A tyrosine on a strand of the target, an Activator of Hsp90 ATPase homologue 1/2-like C-terminal domain-containing protein from Alphaproteobacteria, is the landmark of this site. Nearby lie other aromatic side chains and a helix rich in acidic residues. The binder is a helical minibinder of 94 residues.

The target's sequence is MLARTEKMADDELVIERVFDAPVALVWRIWSDPEHLKRWFGPADFTCPVFELDFREGGTYRAMIHADKYGDSWFGGTFAQIRPNEKIVMSFAWEEGSGETHDTTITVTFAEKDGRTVQRFRQAPFPDVESRDSHYDGWSECLDKGLAYGERLAGEA

The binder starts as SARAILEAIDRGDRRRLARALREFLEELREELDDEGFARAVRRIGRESGMRGSYIIAFQKLARRRDDDSLDALADIIADNDRDRLREFFERLAQ

Here is the predicted structure of the unmutated complex.
């Protein structure tokens, strides 16, 4: 009966990544659709469409694609945007692409010693299976975002 | 049927496996309501070793109910882990 080390509520996911990059650069990969299209989606998916009105009250709509699975559409509305610090947005799959109930994504950024700690939270999920599937997808997606952001930093 | 799937796995015949899976999925779709079918497909995906990151997109195909989506589901499952597929369908055939 060893205790599990991971503590997430059954209806939430939390994923942290540390970029060897300044916060302004990490913010840019979230705020520019041309960057988002290059890293969004789990492994082996591409993101051919990312429509983005990046302001409080603005909306976004995106599509990820893999040949075996087809097109998957999602979107939402930005509730809060604090430059270089915080993004709060709704997230739902469109009908036919996944579960359509709304969740809230909160992404926070904190810079220390030229590195950026990004914290990604999404809730509420209707059950643990839904949460776990999204956790797995976001983990791969955020790994791609980390690699992309650090590559962009190295090119500067 | 489960037996046809197991025979295809034993023969190493990928095309026969996809065809057997397609027929099996058609039978499940006729027996189950839309939510039951989607849950069964999710379970098959997970039990056959599908990466969790792909489950949502996989289950999307189950919700479409058209023939192209059933073909896609069968092809994807046929490429999953053979040992895990065998274990799943052996249990199902009991």

Every structure and every effect on binding described here comes from computation, not experiment. At the outset, the binder's helix 4 lies against that tyrosine, Y69, and against the target's F45 and W93, with helices 3 and 5 contributing from the sides. Each variant mutates the running best, initially the starting design, and is compared with it.

What consequence does A57W/F58Y/L61I/I76F have for binding? Predicted binding becomes far weaker. All four binder positions lie against or near target Y69, with A57 also touching F45, and after the mutations no bound arrangement can be modelled reliably. A tryptophan in place of a small alanine may overcrowd this aromatic patch, though any of the four could be responsible. The starting design is kept.

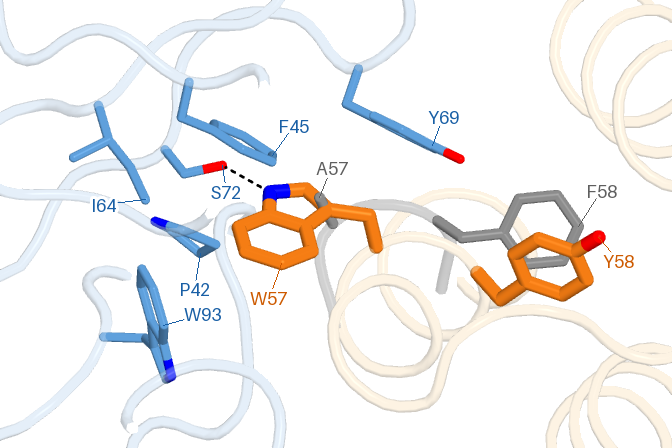
A57W and F58Y near target F45, Y69 and W93, with old side chains in gray, new ones in orange and target residues in blue. In every panel, a dashed line is a polar contact in that particular model; the discussion ignores those that don't recur across predictions.

Does E7R/M50L/G52R/A57P leave binding intact? Yes, and it is predicted to improve it. G52, at the start of helix 4, only grazes target S133 and D136, whereas R52 rests against D136 and forms salt bridges with D132 and D136. P57 keeps the alanine's contacts with F45 and Y69, and binder Y54 now reaches target P42. L50 brushes Y69 as the methionine did, and position 7 stays out of contact. The new charge pairing is a plausible source of the gain, but this variant cannot apportion credit. All four mutations pass into the running best.

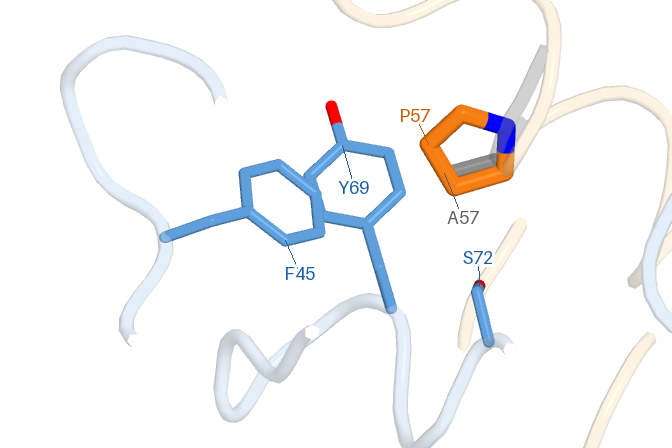
A57P beside target F45, Y69 and S72.

Would R51Y/I55N/I56N/A72Q make the binder bind any differently from the running best? Yes, far more weakly in the prediction, which finds no dependable complex. In the running best, R51 pairs with target E140, I55 lies on S133, I56 nestles against W93, S133 and H134, and A72 skims K68. Losing a salt bridge while making two hydrophobic contacts polar could well be too much at once. The variant is dropped.

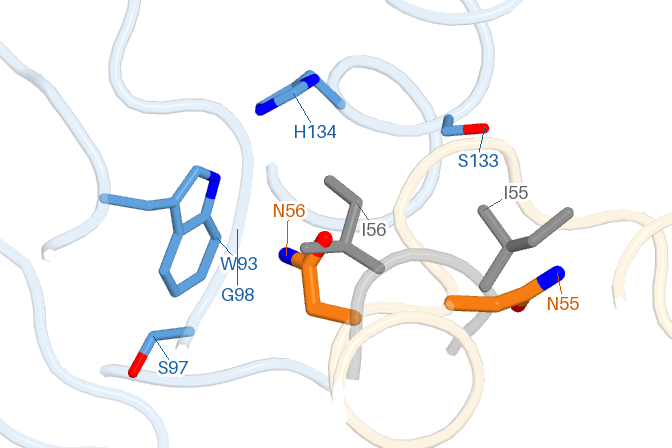
I56N and I55N, overlaid on the earlier design's pose, with target W93, S133 and H134.

What does R42W do to binding? Computed binding becomes weaker. R42, on helix 3, forms a salt bridge with target E129. The tryptophan still lies against that glutamate and hydrogen-bonds to it, but carries no charge, which suggests that a neutral bond is a poor substitute here. The arginine stays.

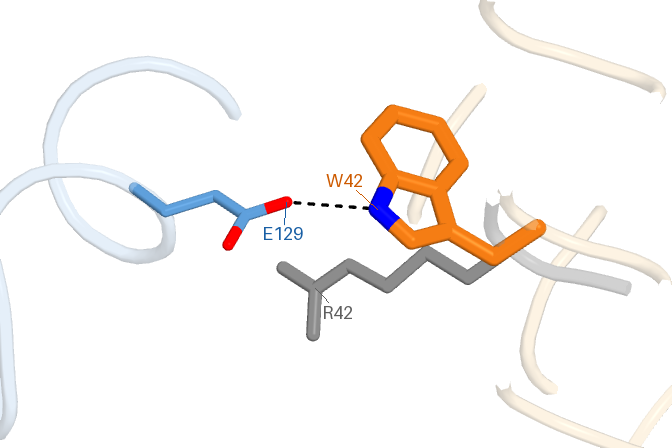
R42W next to target E129.

Is binding preserved with L61F? Yes, and the model has it improving. Leucine and phenylalanine both rest on target Y69 from helix 4, so the likely advantage is the broader, aromatic face offered to the tyrosine ring. The gain comes even though binder R52 loses its salt bridge to D132 and binder K60 its contact with G96. L61F joins the running best.

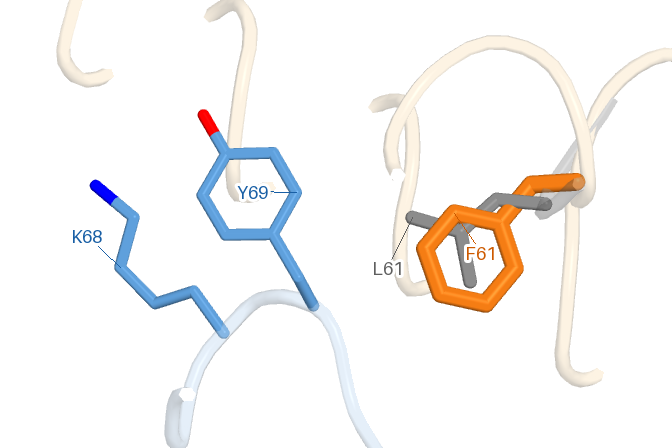
L61F alongside target K68 and Y69.

Would binding differ with R52G/S53R/I55L/D79E? Yes, it is expected to be far weaker, and the binder can no longer be placed with confidence. Glycine gives up the salt bridge from R52 to target D136. A long arginine replaces S53, which fits against D136 and E140 and hydrogen-bonds to the latter. The other mutations reshape the side chains meeting target S133 and K68. The starting design docks with glycine at 52, so that reversion seems an incomplete explanation, and crowding at 53 may contribute. None is kept.

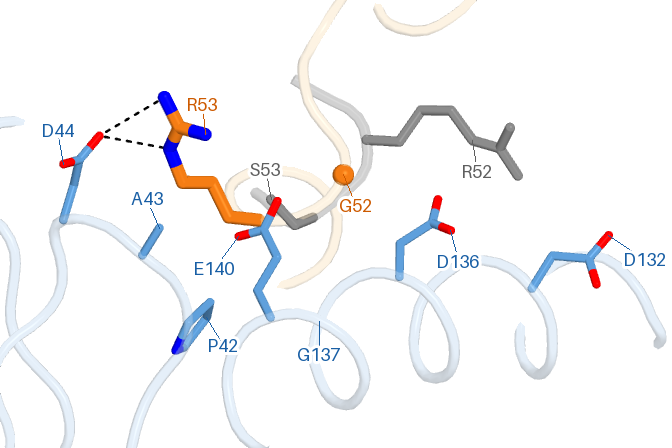
S53R and R52G among target D132, D136, G137 and E140.

How does L50F/R52I/S53E/F61A affect binding? Predicted binding becomes far weaker, with no trustworthy docking. Isoleucine cannot form the salt bridge to target D136, and glutamate at 53 would bring negative charge up to D136 and E140. Near target Y69, alanine removes the ring of F61, while the lightly touching L50 grows bulkier. Several of these could hurt, and the running best stands.

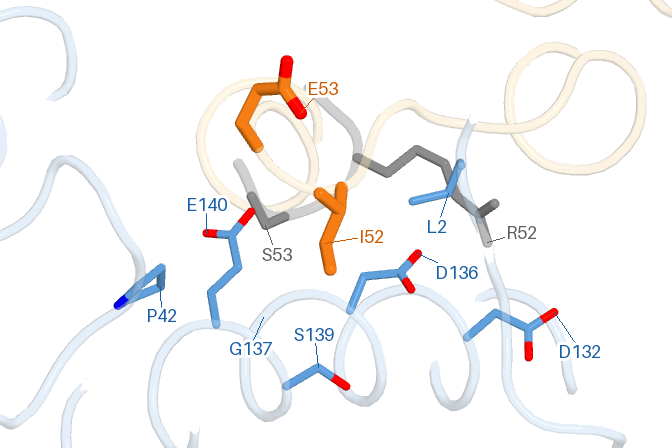
R52I and S53E facing target D132, D136 and E140.

Does Q59M leave binding intact? Yes, essentially untouched in the calculation. Although position 59 is on helix 4, neither side chain makes lasting contact with the target. Elsewhere, binder R52 regains target D132, while binder S53 and I56 ease away from E140 and S133 respectively, to no net effect. The glutamine is retained.

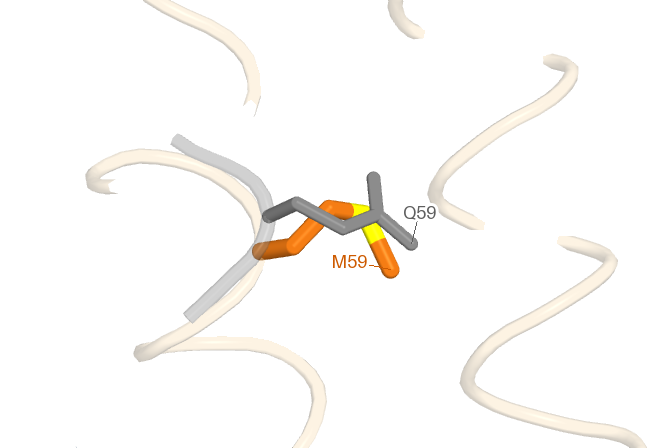
Q59M, with no target residue close enough to draw.

Would Y54A bind any differently from the running best? Yes, more weakly, by prediction. Y54 spreads over target P42, A43, F45 and Y69, and hydrogen-bonds to D44 and the backbone of A43. Alanine keeps only the Y69 contact, and the salt bridge between binder D79 and target K68 also disappears. This target loop appears to reward both the ring and the polar tip of tyrosine, which stays.

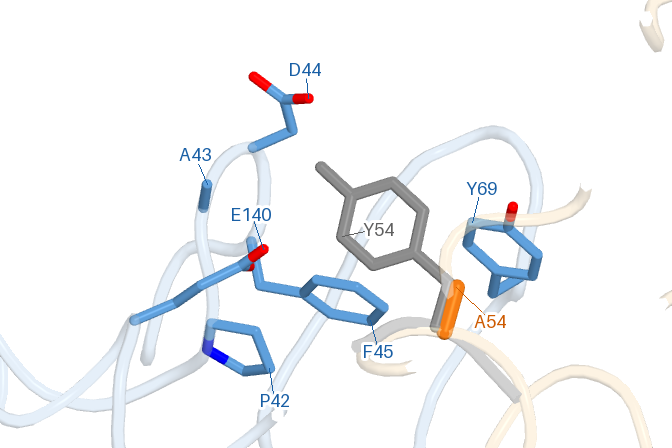
Y54A with target P42, A43, D44, F45 and Y69.

What consequence does I56P have? Essentially none, as modelled binding is unchanged. Proline touches the same target residues as isoleucine, W93, S133 and H134, although binder R42 no longer lies as closely against E129. Proline often disturbs helices, but here its nonpolar ring seems to fill the space adequately. With nothing gained, isoleucine remains.

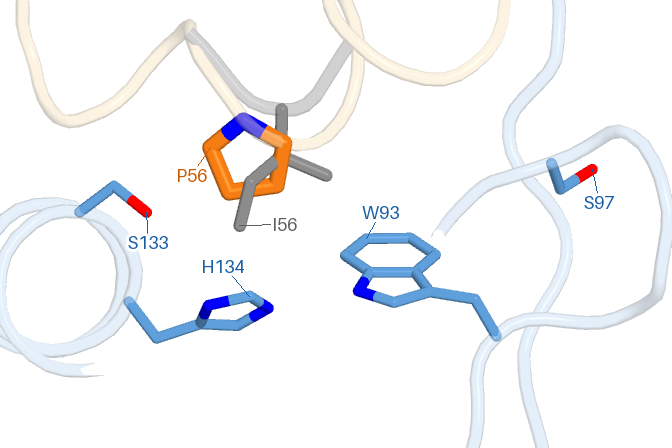
I56P against target W93, S133 and H134.

Does binding hold up under I76L? No, the mutation is predicted to impair it. Both residues reach from helix 5 to target K68 and Y69, so the contacts do not explain the loss. The two are isomers, and isoleucine's branch close to the backbone may simply fit better. I76 is kept.

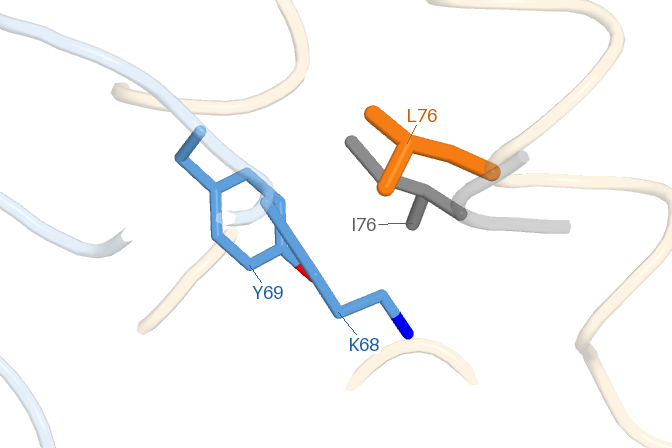
I76L beside target K68 and Y69.

Would L50I/R51Q/I56L/R64D change how the binder binds? Yes, it is computed to bind far more weakly, with no convincing complex. Glutamine removes the charge that R51 offers target E140, and aspartate is ill suited to replace the hydrogen bond from R64 to the backbone of target G96. The other two mutations alter hydrophobic shapes near Y69 and W93. Losing positive charge against an acidic site is a reasonable but unisolated suspect. The variant is set aside.

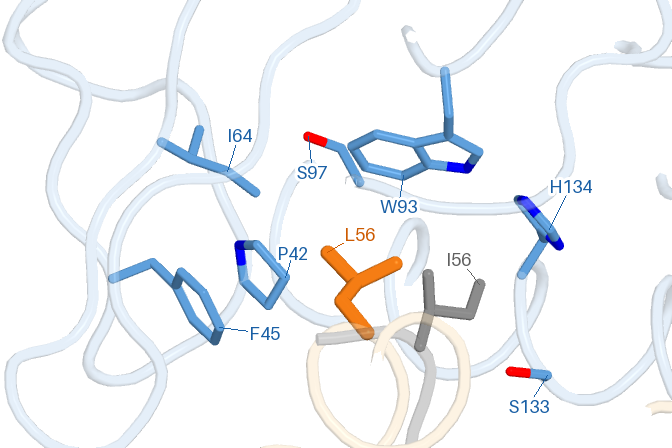
I56L near target W93, S133 and H134.

What effect does I55M have on binding? Next to none is predicted. I55 lies against target S133, whereas methionine only just reaches it. Since loosening this contact costs nothing evident, it is probably peripheral. The running best keeps its isoleucine.

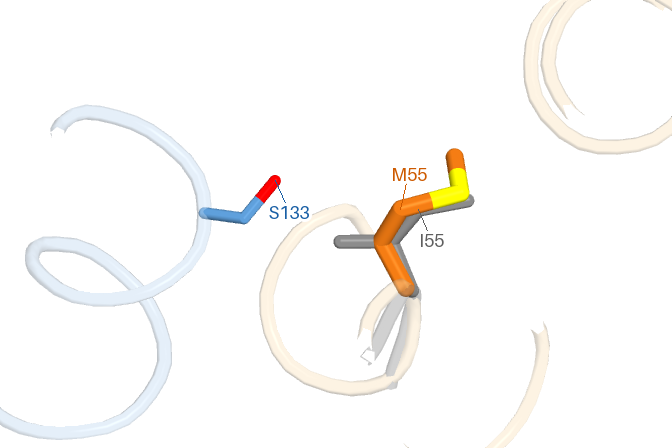
I55M next to target S133.

Does D34P leave binding intact? No, predicted binding is severely impaired, and the binder finds no reliable position on the target. D34, in helix 3, has no persistent contact with the target, so no direct contact accounts for this. Proline might alter the binder's own fold or the placement of that helix, but this is conjecture. The aspartate stays.

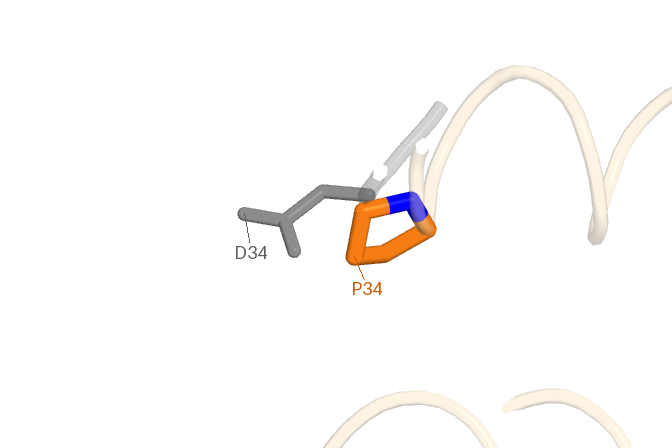
D34P overlaid on the earlier design's pose, with no target residue near enough to show.

Would R42K/R52S/I56A/A72H bind any differently from the running best? Yes, far more weakly in the model. K42 hardly reaches target E129, losing the arginine's salt bridge, and S52 meets D136 with a hydrogen bond in place of a charge pair. A56 still touches W93 but leaves S133 and H134. H72 gains a hydrogen bond to the backbone of target K68, and binder R63 pairs with target E99, but these apparently cannot compensate. The mutations are discarded.

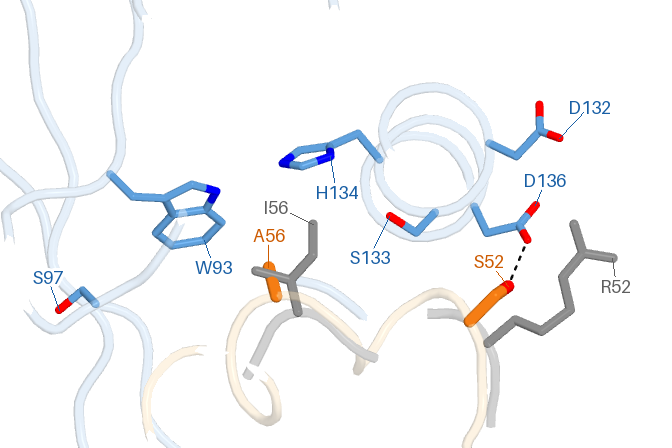
I56A and R52S with target W93, S133, H134 and D136.

What does R52V mean for binding? Predicted binding becomes far weaker. Valine touches target S133 and D136 but cannot make the salt bridge to D136. Its neighbours loosen too, with binder S53 no longer resting on E140 and Y54 no longer resting on P42 and A43. Arginine therefore seems valuable both for its charge and for seating the start of helix 4, and it is retained.

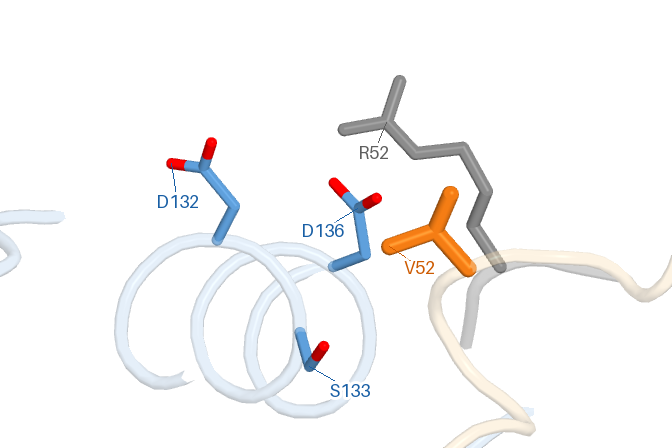
R52V near target D132, S133 and D136.

The best design overall carries E7R/M50L/G52R/A57P/L61F. It is predicted to bind far better than the starting design, through a confidently modelled interface.

Its sequence is SARAILRAIDRGDRRRLARALREFLEELREELDDEGFARAVRRIGRESGLRRSYIIPFQKFARRRDDDSLDALADIIADNDRDRLREFFERLAQ

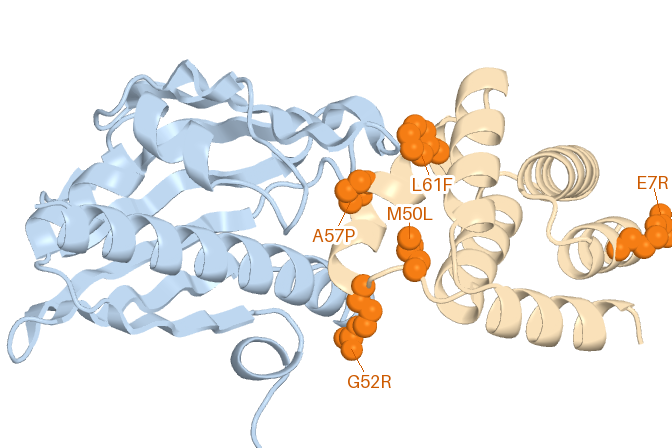
The whole final complex, with the target in pale blue, the binder in pale orange and side chains that differ from the start as orange spheres.

What, then, does this target want from a binder? The predictions favor nonpolar and aromatic side chains over its aromatic patch. Around target Y69, that means phenylalanine rather than leucine at binder position 61, isoleucine rather than leucine at 76, and a tyrosine at 54 that also covers and hydrogen-bonds to the P42 to F45 loop. The best design has a compact proline at 57, and either isoleucine or proline serves at 56, against target W93 and H134.

Along the target's acidic helix, the predictions favor arginine, most clearly at 52 for D136 and at 42 for E129. The best design also pairs R46 with target E129 and R51 with E140, and fits a small serine at 53 against D136 and E140. At the edges, binder K60 and R64 hydrogen-bond to the target's backbone and D79 pairs with target K68, though none of these is mutated alone. Methionine at 55 or 59 makes little difference.

The models argue against trading the arginines at 42 and 52 for neutral residues, stripping the ring from 54, or putting proline at 34. Bulk at 57, large or acidic residues at 53, and polar or very small ones at 56 also warrant caution, although that evidence comes only from combined mutations.